# Shaping a nanobody against a Pop8-like protein

A protein surface that mixes greasy, polar and charged side chains poses a chemical problem: a binder must cover the nonpolar parts while replacing the hydrogen bonds that polar groups would otherwise make with water. Here the surface belonged to a Ribonucleases P/MRP subunit Pop8-like domain-containing protein from Metschnikowia, and the binder was a nanobody. All structures and binding outcomes below were predicted from modeled interfaces, and none was measured.

Target sequence: MSGWHYLRIKITPDPILEQNNRPLYNNIDVDLLTWRSMLTHALGQLYGLLGEASHFDVLVKQTQKPAVEAVVRIQEADVHRFCTSLLNYSCCLSDYLGQEYPVSAYARVVDRLPFLGVVVDETLVRV

Starting nanobody: QVQLQESGGGLVQPGGSLRLSCAASGTTYILPRMGWYRQAPGKERELVASIYINGNTNYAESVEGRFTISRDNVKNTLYLQMNSLKPEDTAMYYCRDKFGTSWGQGTQVTVSS

The two are predicted to dock like this:
């Protein structure tokens, strides 16, 4: 049986966005479908169609803006590939959020654990 | 490489409606941004409308209020509903994603009485 890992991932825009347009920064909301598109793209850039086919689930995201963090689950066998895909991944936020966001952003894993309850905090999961 | 196929064009009278479709293939992920472009004879291509994966849209001023862009994220299919068509809307219509490097054949829309 494969084990699941739970990763908390954060999208960090270029600091110039918050510095020059704090209201726009504070309105960022990366929805679950956008998370899936970004992460699949990261996997595909490094590993091609095999990367795109990797199974992961975006389970929860921040509910308060700026909503830039999410928790994904991945099978342990794929964790190394997934994390490696994120190390040099960046994107232009205007591709995902709209033309008013003409800044780069990068993703990083900010926490990882073998089960969901330890990874999330009060801003992500309120059961 | 992502491939896009346009359809739904035709001949229509002024004030009429058409719905264009664009099917995407060659990828397994949901495309972050797609758009419709048009080119009238002797003119440069122009953006007509774009739509993001999160549902945000952009429209050219000349079509705002008359055209509606939409997408089916499961099928990676893009649509353009064109209402209140005018002769000035006559053009070859193309869809494109963020990663497209070439233009396809497009679909012809002709608005004439």
């Amino acid at each position: 049986m494969s084990g699941w890992h739970y990763l908390r991932i954060k999208i960090t825009p270029d600091p110039i966005l918050e510095q020059n347009n704090r209201p726009l920064y504070n309105n960022i909301d990366v929805d679950l479908l956008t998370w899936r598109s970004m992460l699949t793209h990261a996997l595909g850039q490094l590993y091609g169609l095999l990367g795109e086919a990797s199974h992961f689930d975006v389970l929860v995201k921040q509910t308060q803006k700026p909503a830039v963090e999410a928790v994904v689950r991945i099978q342990e066998a794929d964790v190394h590939r997934f994390c490696t895909s994120l190390l040099n991944y960046s994107c232009c936020l205007s591709d995902y959020l709209g033309q008013e966001y003409p800044v780069s952003a990068y993703a990083r894993v900010v926490d990882r654990l073998p089960f969901l309850g330890v990874v999330v905090d009060e801003t992500l999961v309120r059961v | 490489q992502v491939q896009l196929q346009e359809s739904g064009g035709g001949l229509v009278q002024p004030g009429g409606s058409l719905r264009l479709s664009c099917a995407a293939s060659g990828t397994t992920y949901i495309l972050p941004r797609m758009g419709w472009y048009r080119q009238a004879p002797g003119k440069e291509r122009e953006l007509v409308a774009s739509i993001y994966i999160n549902g945000n849209t952009n429209y050219a001023e000349s079509v705002e209020g008359r055209f509606t862009i939409s997408r089916d994220n499961v099928k990676n299919t893009l649509y353009l509903q064109m209402n209140s068509l005018k002769p000035e809307d006559t053009a070859m219509y193309y869809c494109r994603d963020k990663f497209g490097t070439s233009w396809g054949q497009g679909t012809q829309v002709t608005v004439s009485s």

Numbering runs sequentially along each chain, without an antibody scheme. Every edit was to the nanobody's binding loops, CDR1 to CDR3. The starting design could not be placed reliably on the target, and it served as the first best design so far.

1. After I53L and N56F, both in CDR2, the interface was plausibly less stable. Leucine moved a branch point, and phenylalanine replaced a small amide with a greasy ring. Neither design had a dependable placement, so no contacts could explain the decline.

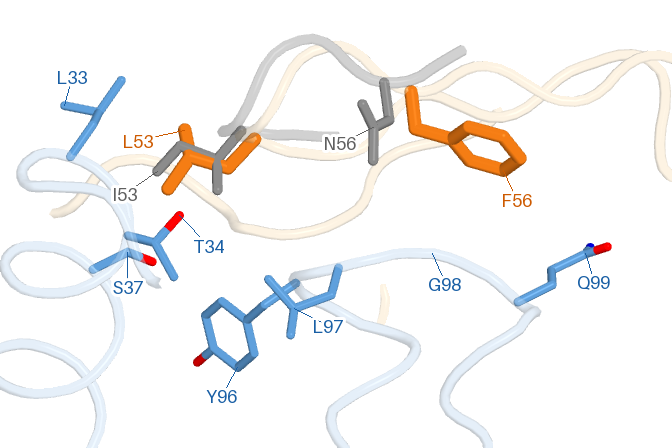
I53L and N56F near target L33, T34, Y96 and L97, with old side chains gray, new ones orange and target residues blue. In every panel, a dashed line is a polar contact in that particular model; the text counts only contacts that most of the models share.

2. Following T27S in CDR1 and Y52F in CDR2, the nanobody was predicted to bind less tightly. The edits removed a methyl group and a hydroxyl, respectively. The binding geometry remained unsettled, leaving the cost untraceable.

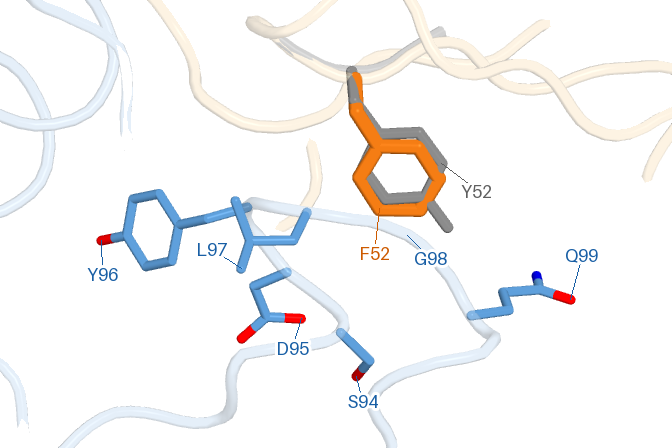
Y52F beside target residues S94 through Q99.

3. I'd call P32I in CDR1 with I53F in CDR2 a predicted loser for binding. Replacing proline frees the backbone, and phenylalanine needs more room than isoleucine, but without a trustworthy complex neither effect could be blamed.

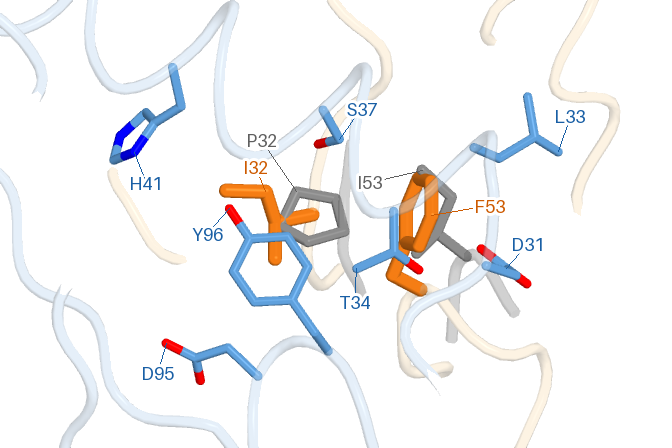
P32I and I53F near target L33, T34, H41 and Y96.

4. With T28I and Y29Q in CDR1, the computed outcome was a decline. One position lost a hydroxyl and the next traded an aromatic ring for an amide. The nanobody's position was still too uncertain to show why.

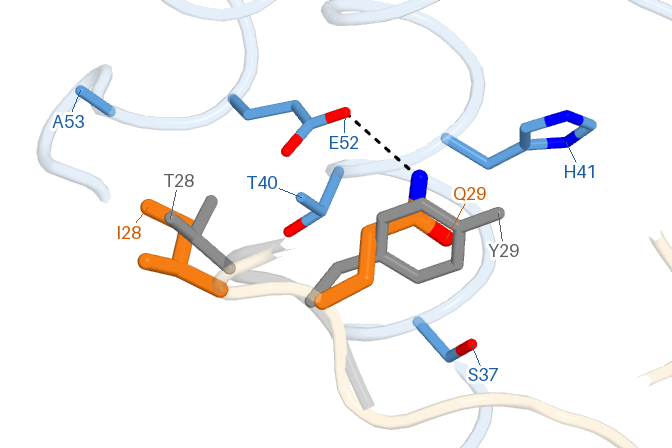
T28I and Y29Q near target S37, T40, H41 and E52.

5. After P32K in CDR1 and F99L in CDR3, the interface was plausibly less stable. This variant added a positive charge and shrank a hydrophobic side chain. It too lacked a clear docking arrangement, so the starting design stayed the best so far.

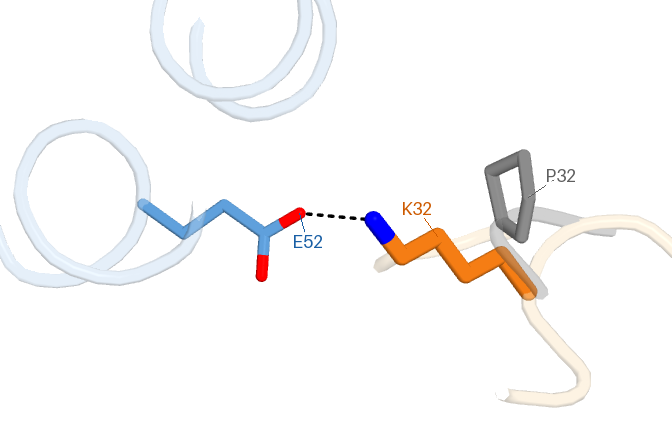
P32K near target E52, with the old binder laid onto the new pose.

6. Following N56Q in CDR2 and T101D in CDR3, the nanobody was predicted to bind far more tightly. A well-defined complex emerged, in which the amide of Q56 hydrogen-bonded to the backbone of target L97. D101 held no persistent contact with the target, so any contribution from it was probably indirect. The contacts did not explain so large a gain, and neither edit could be credited alone. Both were carried forward.

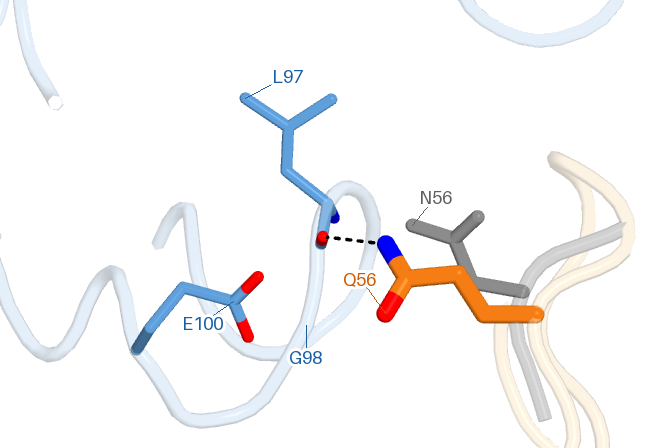
N56Q beside target L97, G98 and E100.

7. I'd call T27A in CDR1 with N54M in CDR2 a heavy loser for predicted binding. Alanine lacked the hydroxyl that had let T27 hydrogen-bond to target E52. Where N54 had only grazed target D31, Y96 and L97, methionine lay against target D31 and T34. The binder also lost hydrogen bonds from its T28 backbone to target E52 and from its Y52 to target Q99. The added packing apparently could not offset these polar losses.

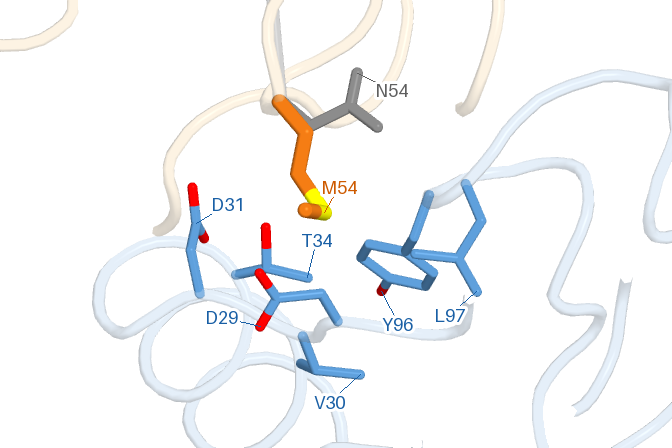
N54M near target D31, T34, Y96 and L97.

8. With Y29I and I30V in CDR1, the computed outcome was a decline. Isoleucine kept the tyrosine's contacts with target T40 and H41 and also reached target E52. Valine preserved the backbone hydrogen bond to target S37 and added contact with target L33. The contacts therefore gave no clear reason for the result, though two smaller side chains may have covered the helix less fully.

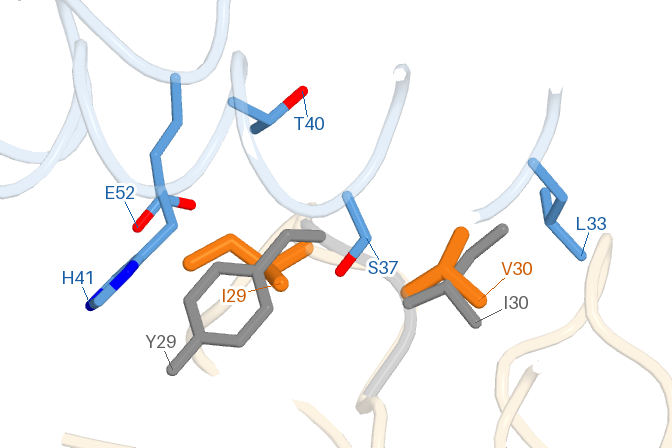
Y29I and I30V among target L33, S37, T40, H41 and E52.

9. After R33Y in CDR1 and Y52H in CDR2, the interface was plausibly much less stable. R33 had formed a salt bridge with target D95, whereas the neutral tyrosine merely brushed it. Histidine still rested on target D95, Y96 and G98, but hydrogen-bonded to the backbone of target S94 instead of to Q99. Depriving the acidic D95 of a positive partner was a likely cost, although the histidine may have contributed.

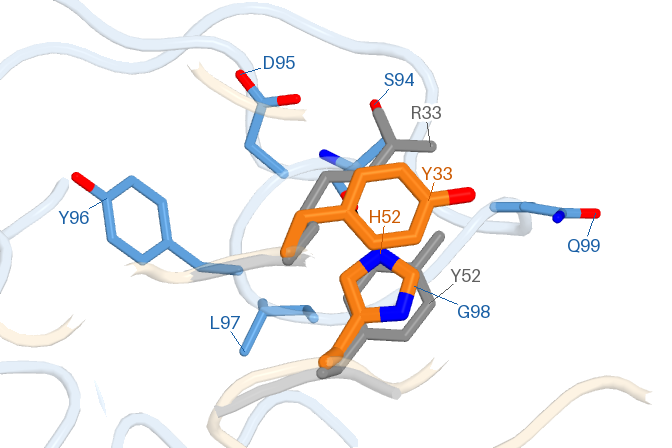
R33Y and Y52H beside target residues S94 through Q99.

10. Following Y29F in CDR1 and I53V in CDR2, the nanobody was predicted to bind less tightly. The phenylalanine ring stayed on target T40 and H41 and added S37. The shorter valine kept target L33 and T34 but no longer reached Y96. Binder Q56 also lost its hydrogen bond to target L97, while binder Y52 gained one to the target S94 backbone. A looser CDR2 fit was one possible cause.

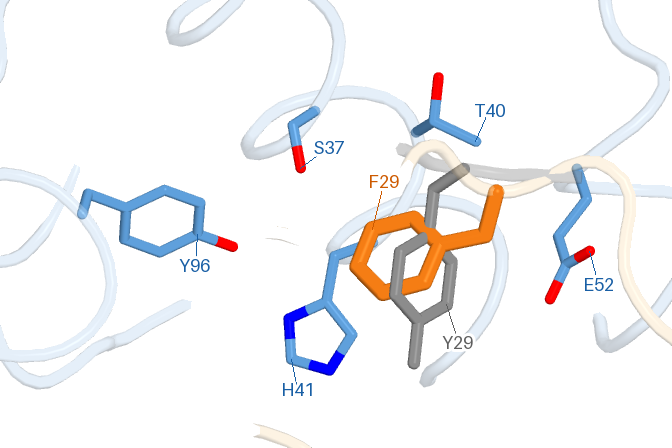
Y29F near target S37, T40, H41, E52 and Y96.

11. I'd call T28Q in CDR1, Q56T in CDR2 and F99N in CDR3 a losing combination for predicted binding. Q28 kept the backbone hydrogen bond to target E52 but lost the side-chain one, and the short T56 no longer reached target L97. F99 had covered target H41, D95 and Y96, whereas asparagine met only D95, through packing and a hydrogen bond. That new bond may have been poor compensation for the lost nonpolar cover.

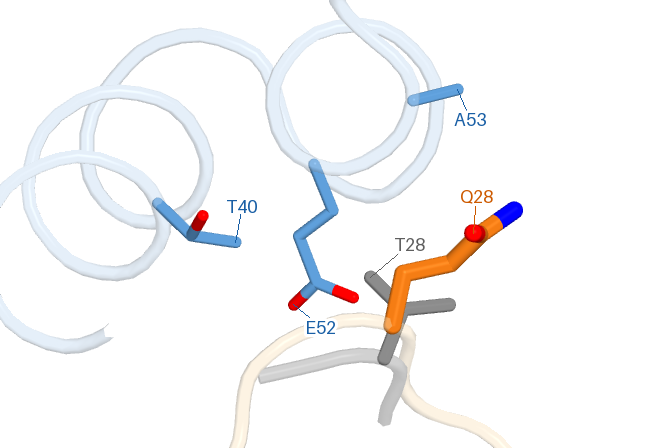
T28Q near target T40, E52 and A53.

12. With T27P, T28Y and I30K in CDR1, the computed outcome was an improvement. Both threonines had hydrogen-bonded to target E52. Now P27 had no lasting target contact, Y28 leaned on the hydrophobic target L33, and K30 formed a salt bridge with E52. Binder Y29 took over position 30's backbone hydrogen bond to target S37, leaving target H41 and gaining R36. The rearranged loop seemed to match its partners better, with charge against charge and a ring against leucine. All three edits were carried forward.

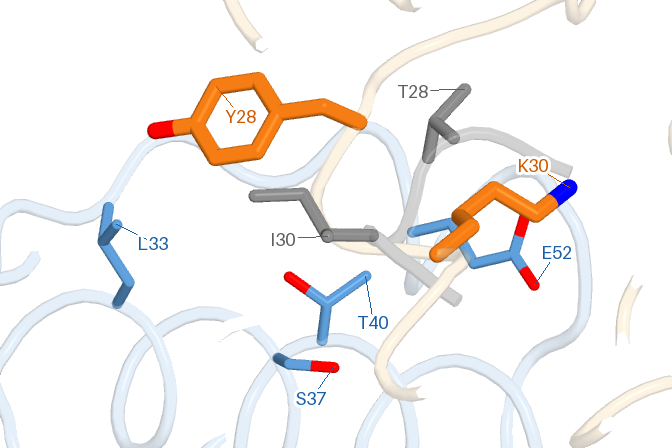
T28Y and I30K among target L33, S37, T40 and E52.

13. After Q56N in CDR2 and F99L in CDR3, the interface was plausibly more stable. The restored asparagine still hydrogen-bonded to the target L97 backbone, so that bond did not require glutamine's length. Leucine retained target H41 and D95 but gave up Y96. Binder N54 gained its own bond to the L97 backbone, binder Y52 settled against L97, and binder N58 met target Q99, suggesting a snugger CDR2. F99L had been part of a decline in variant 5, with a different partner edit and background. This time both edits were kept.

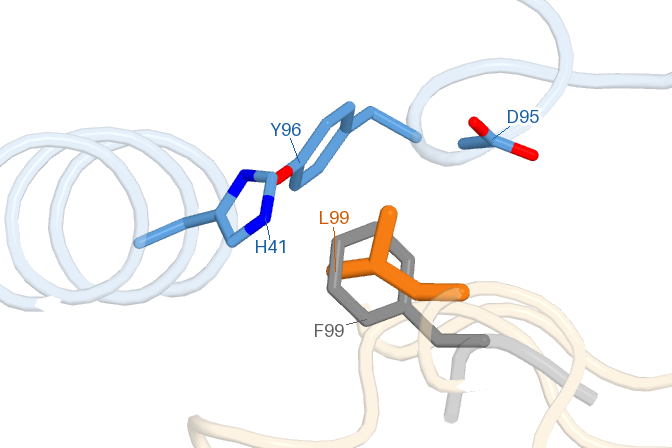
F99L beside target H41, D95 and Y96.

14. Following Y29F and R33I in CDR1, the nanobody was predicted to bind far less tightly. Y29 had lain on target R36 and T40, while R33 had rested on target D95 and hydrogen-bonded to the target S94 backbone. The variant could no longer be placed reliably. Y29F had left the complex well defined in variant 10, so suspicion fell mainly on isoleucine, which offers neither arginine's charge nor its hydrogen-bond donors.

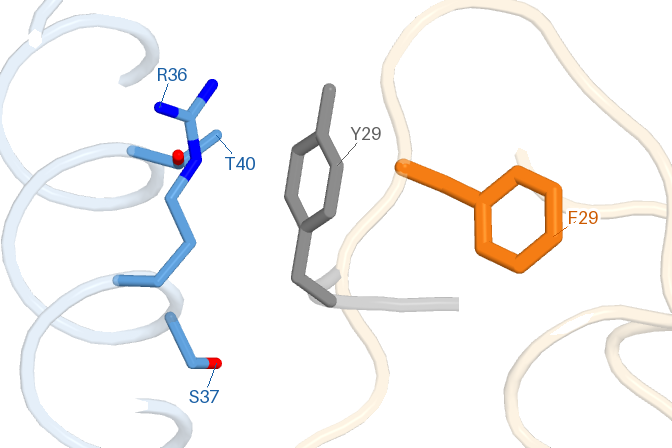
Y29F near target R36, S37 and T40, with the variant laid onto the earlier design's pose.

15. I'd call Y29W and K30S in CDR1 with Y52F in CDR2 a major loser for predicted binding. Tryptophan kept target T40 and the backbone bond to S37 but lost R36. The short, neutral serine gave up the salt bridge with target E52. Phenylalanine retained most of the tyrosine's packing but, lacking a hydroxyl, lost its hydrogen bonds to target S94 and Q99. Removing two polar anchors at once probably mattered, though their shares could not be separated.

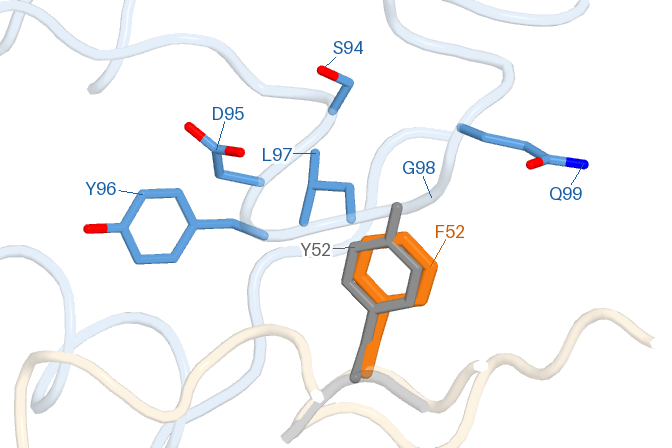
Y52F against target residues S94 through Q99.

16. With Y28D in CDR1 and L99I in CDR3, the computed outcome was a steep decline. Y28 had covered target L33, L99 had touched target H41 and D95, and the variant had no dependable placement. Aspartate is a poor partner for leucine, and isoleucine's branch near the backbone may have fitted badly, but either explanation remained an inference.

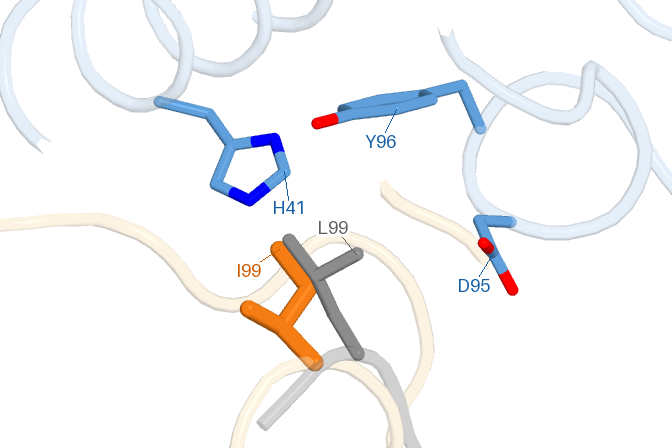
L99I near target H41, D95 and Y96, with the variant laid onto the earlier design's pose.

Variant 13 was the best design overall, with a confidently modeled interface and far better predicted binding than the start. It carried T27P, T28Y, I30K, F99L and T101D, with position 56 back at asparagine.

Final nanobody: QVQLQESGGGLVQPGGSLRLSCAASGPYYKLPRMGWYRQAPGKERELVASIYINGNTNYAESVEGRFTISRDNVKNTLYLQMNSLKPEDTAMYYCRDKLGDSWGQGTQVTVSS

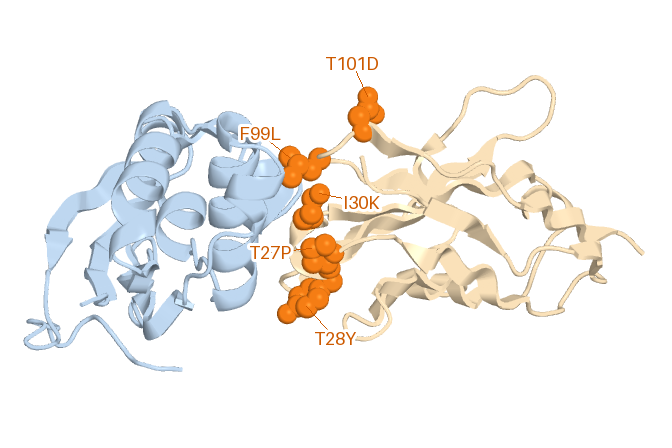
The final complex, with the target pale blue, the binder pale orange and side chains that differ from the start shown as orange spheres.

The predictions favored a binder that answered this target's acids with positive side chains: K30 paired with target E52, and K98 paired with target D95, with R33 alongside. They favored nonpolar cover on the helices, with Y28 on target L33, Y29 on target R36 and T40, I53 on target L33 and T34, P32 on target Y96, and L99 on target H41 and D95. Along the target stretch from S94 to Q99, they favored tyrosine at binder position 52, which both packed and hydrogen-bonded, and small amides at 54 and 56 for the L97 backbone.

Edits always came in groups, so the warnings are tentative. The predictions argued against removing the positive charge at binder position 30 or 33, replacing Y29 or Y52, placing an acid at 28, and making 99 polar or branched near the backbone. Extra contacts were no guarantee of better predicted binding, especially when a hydrogen bond or salt bridge was lost with them.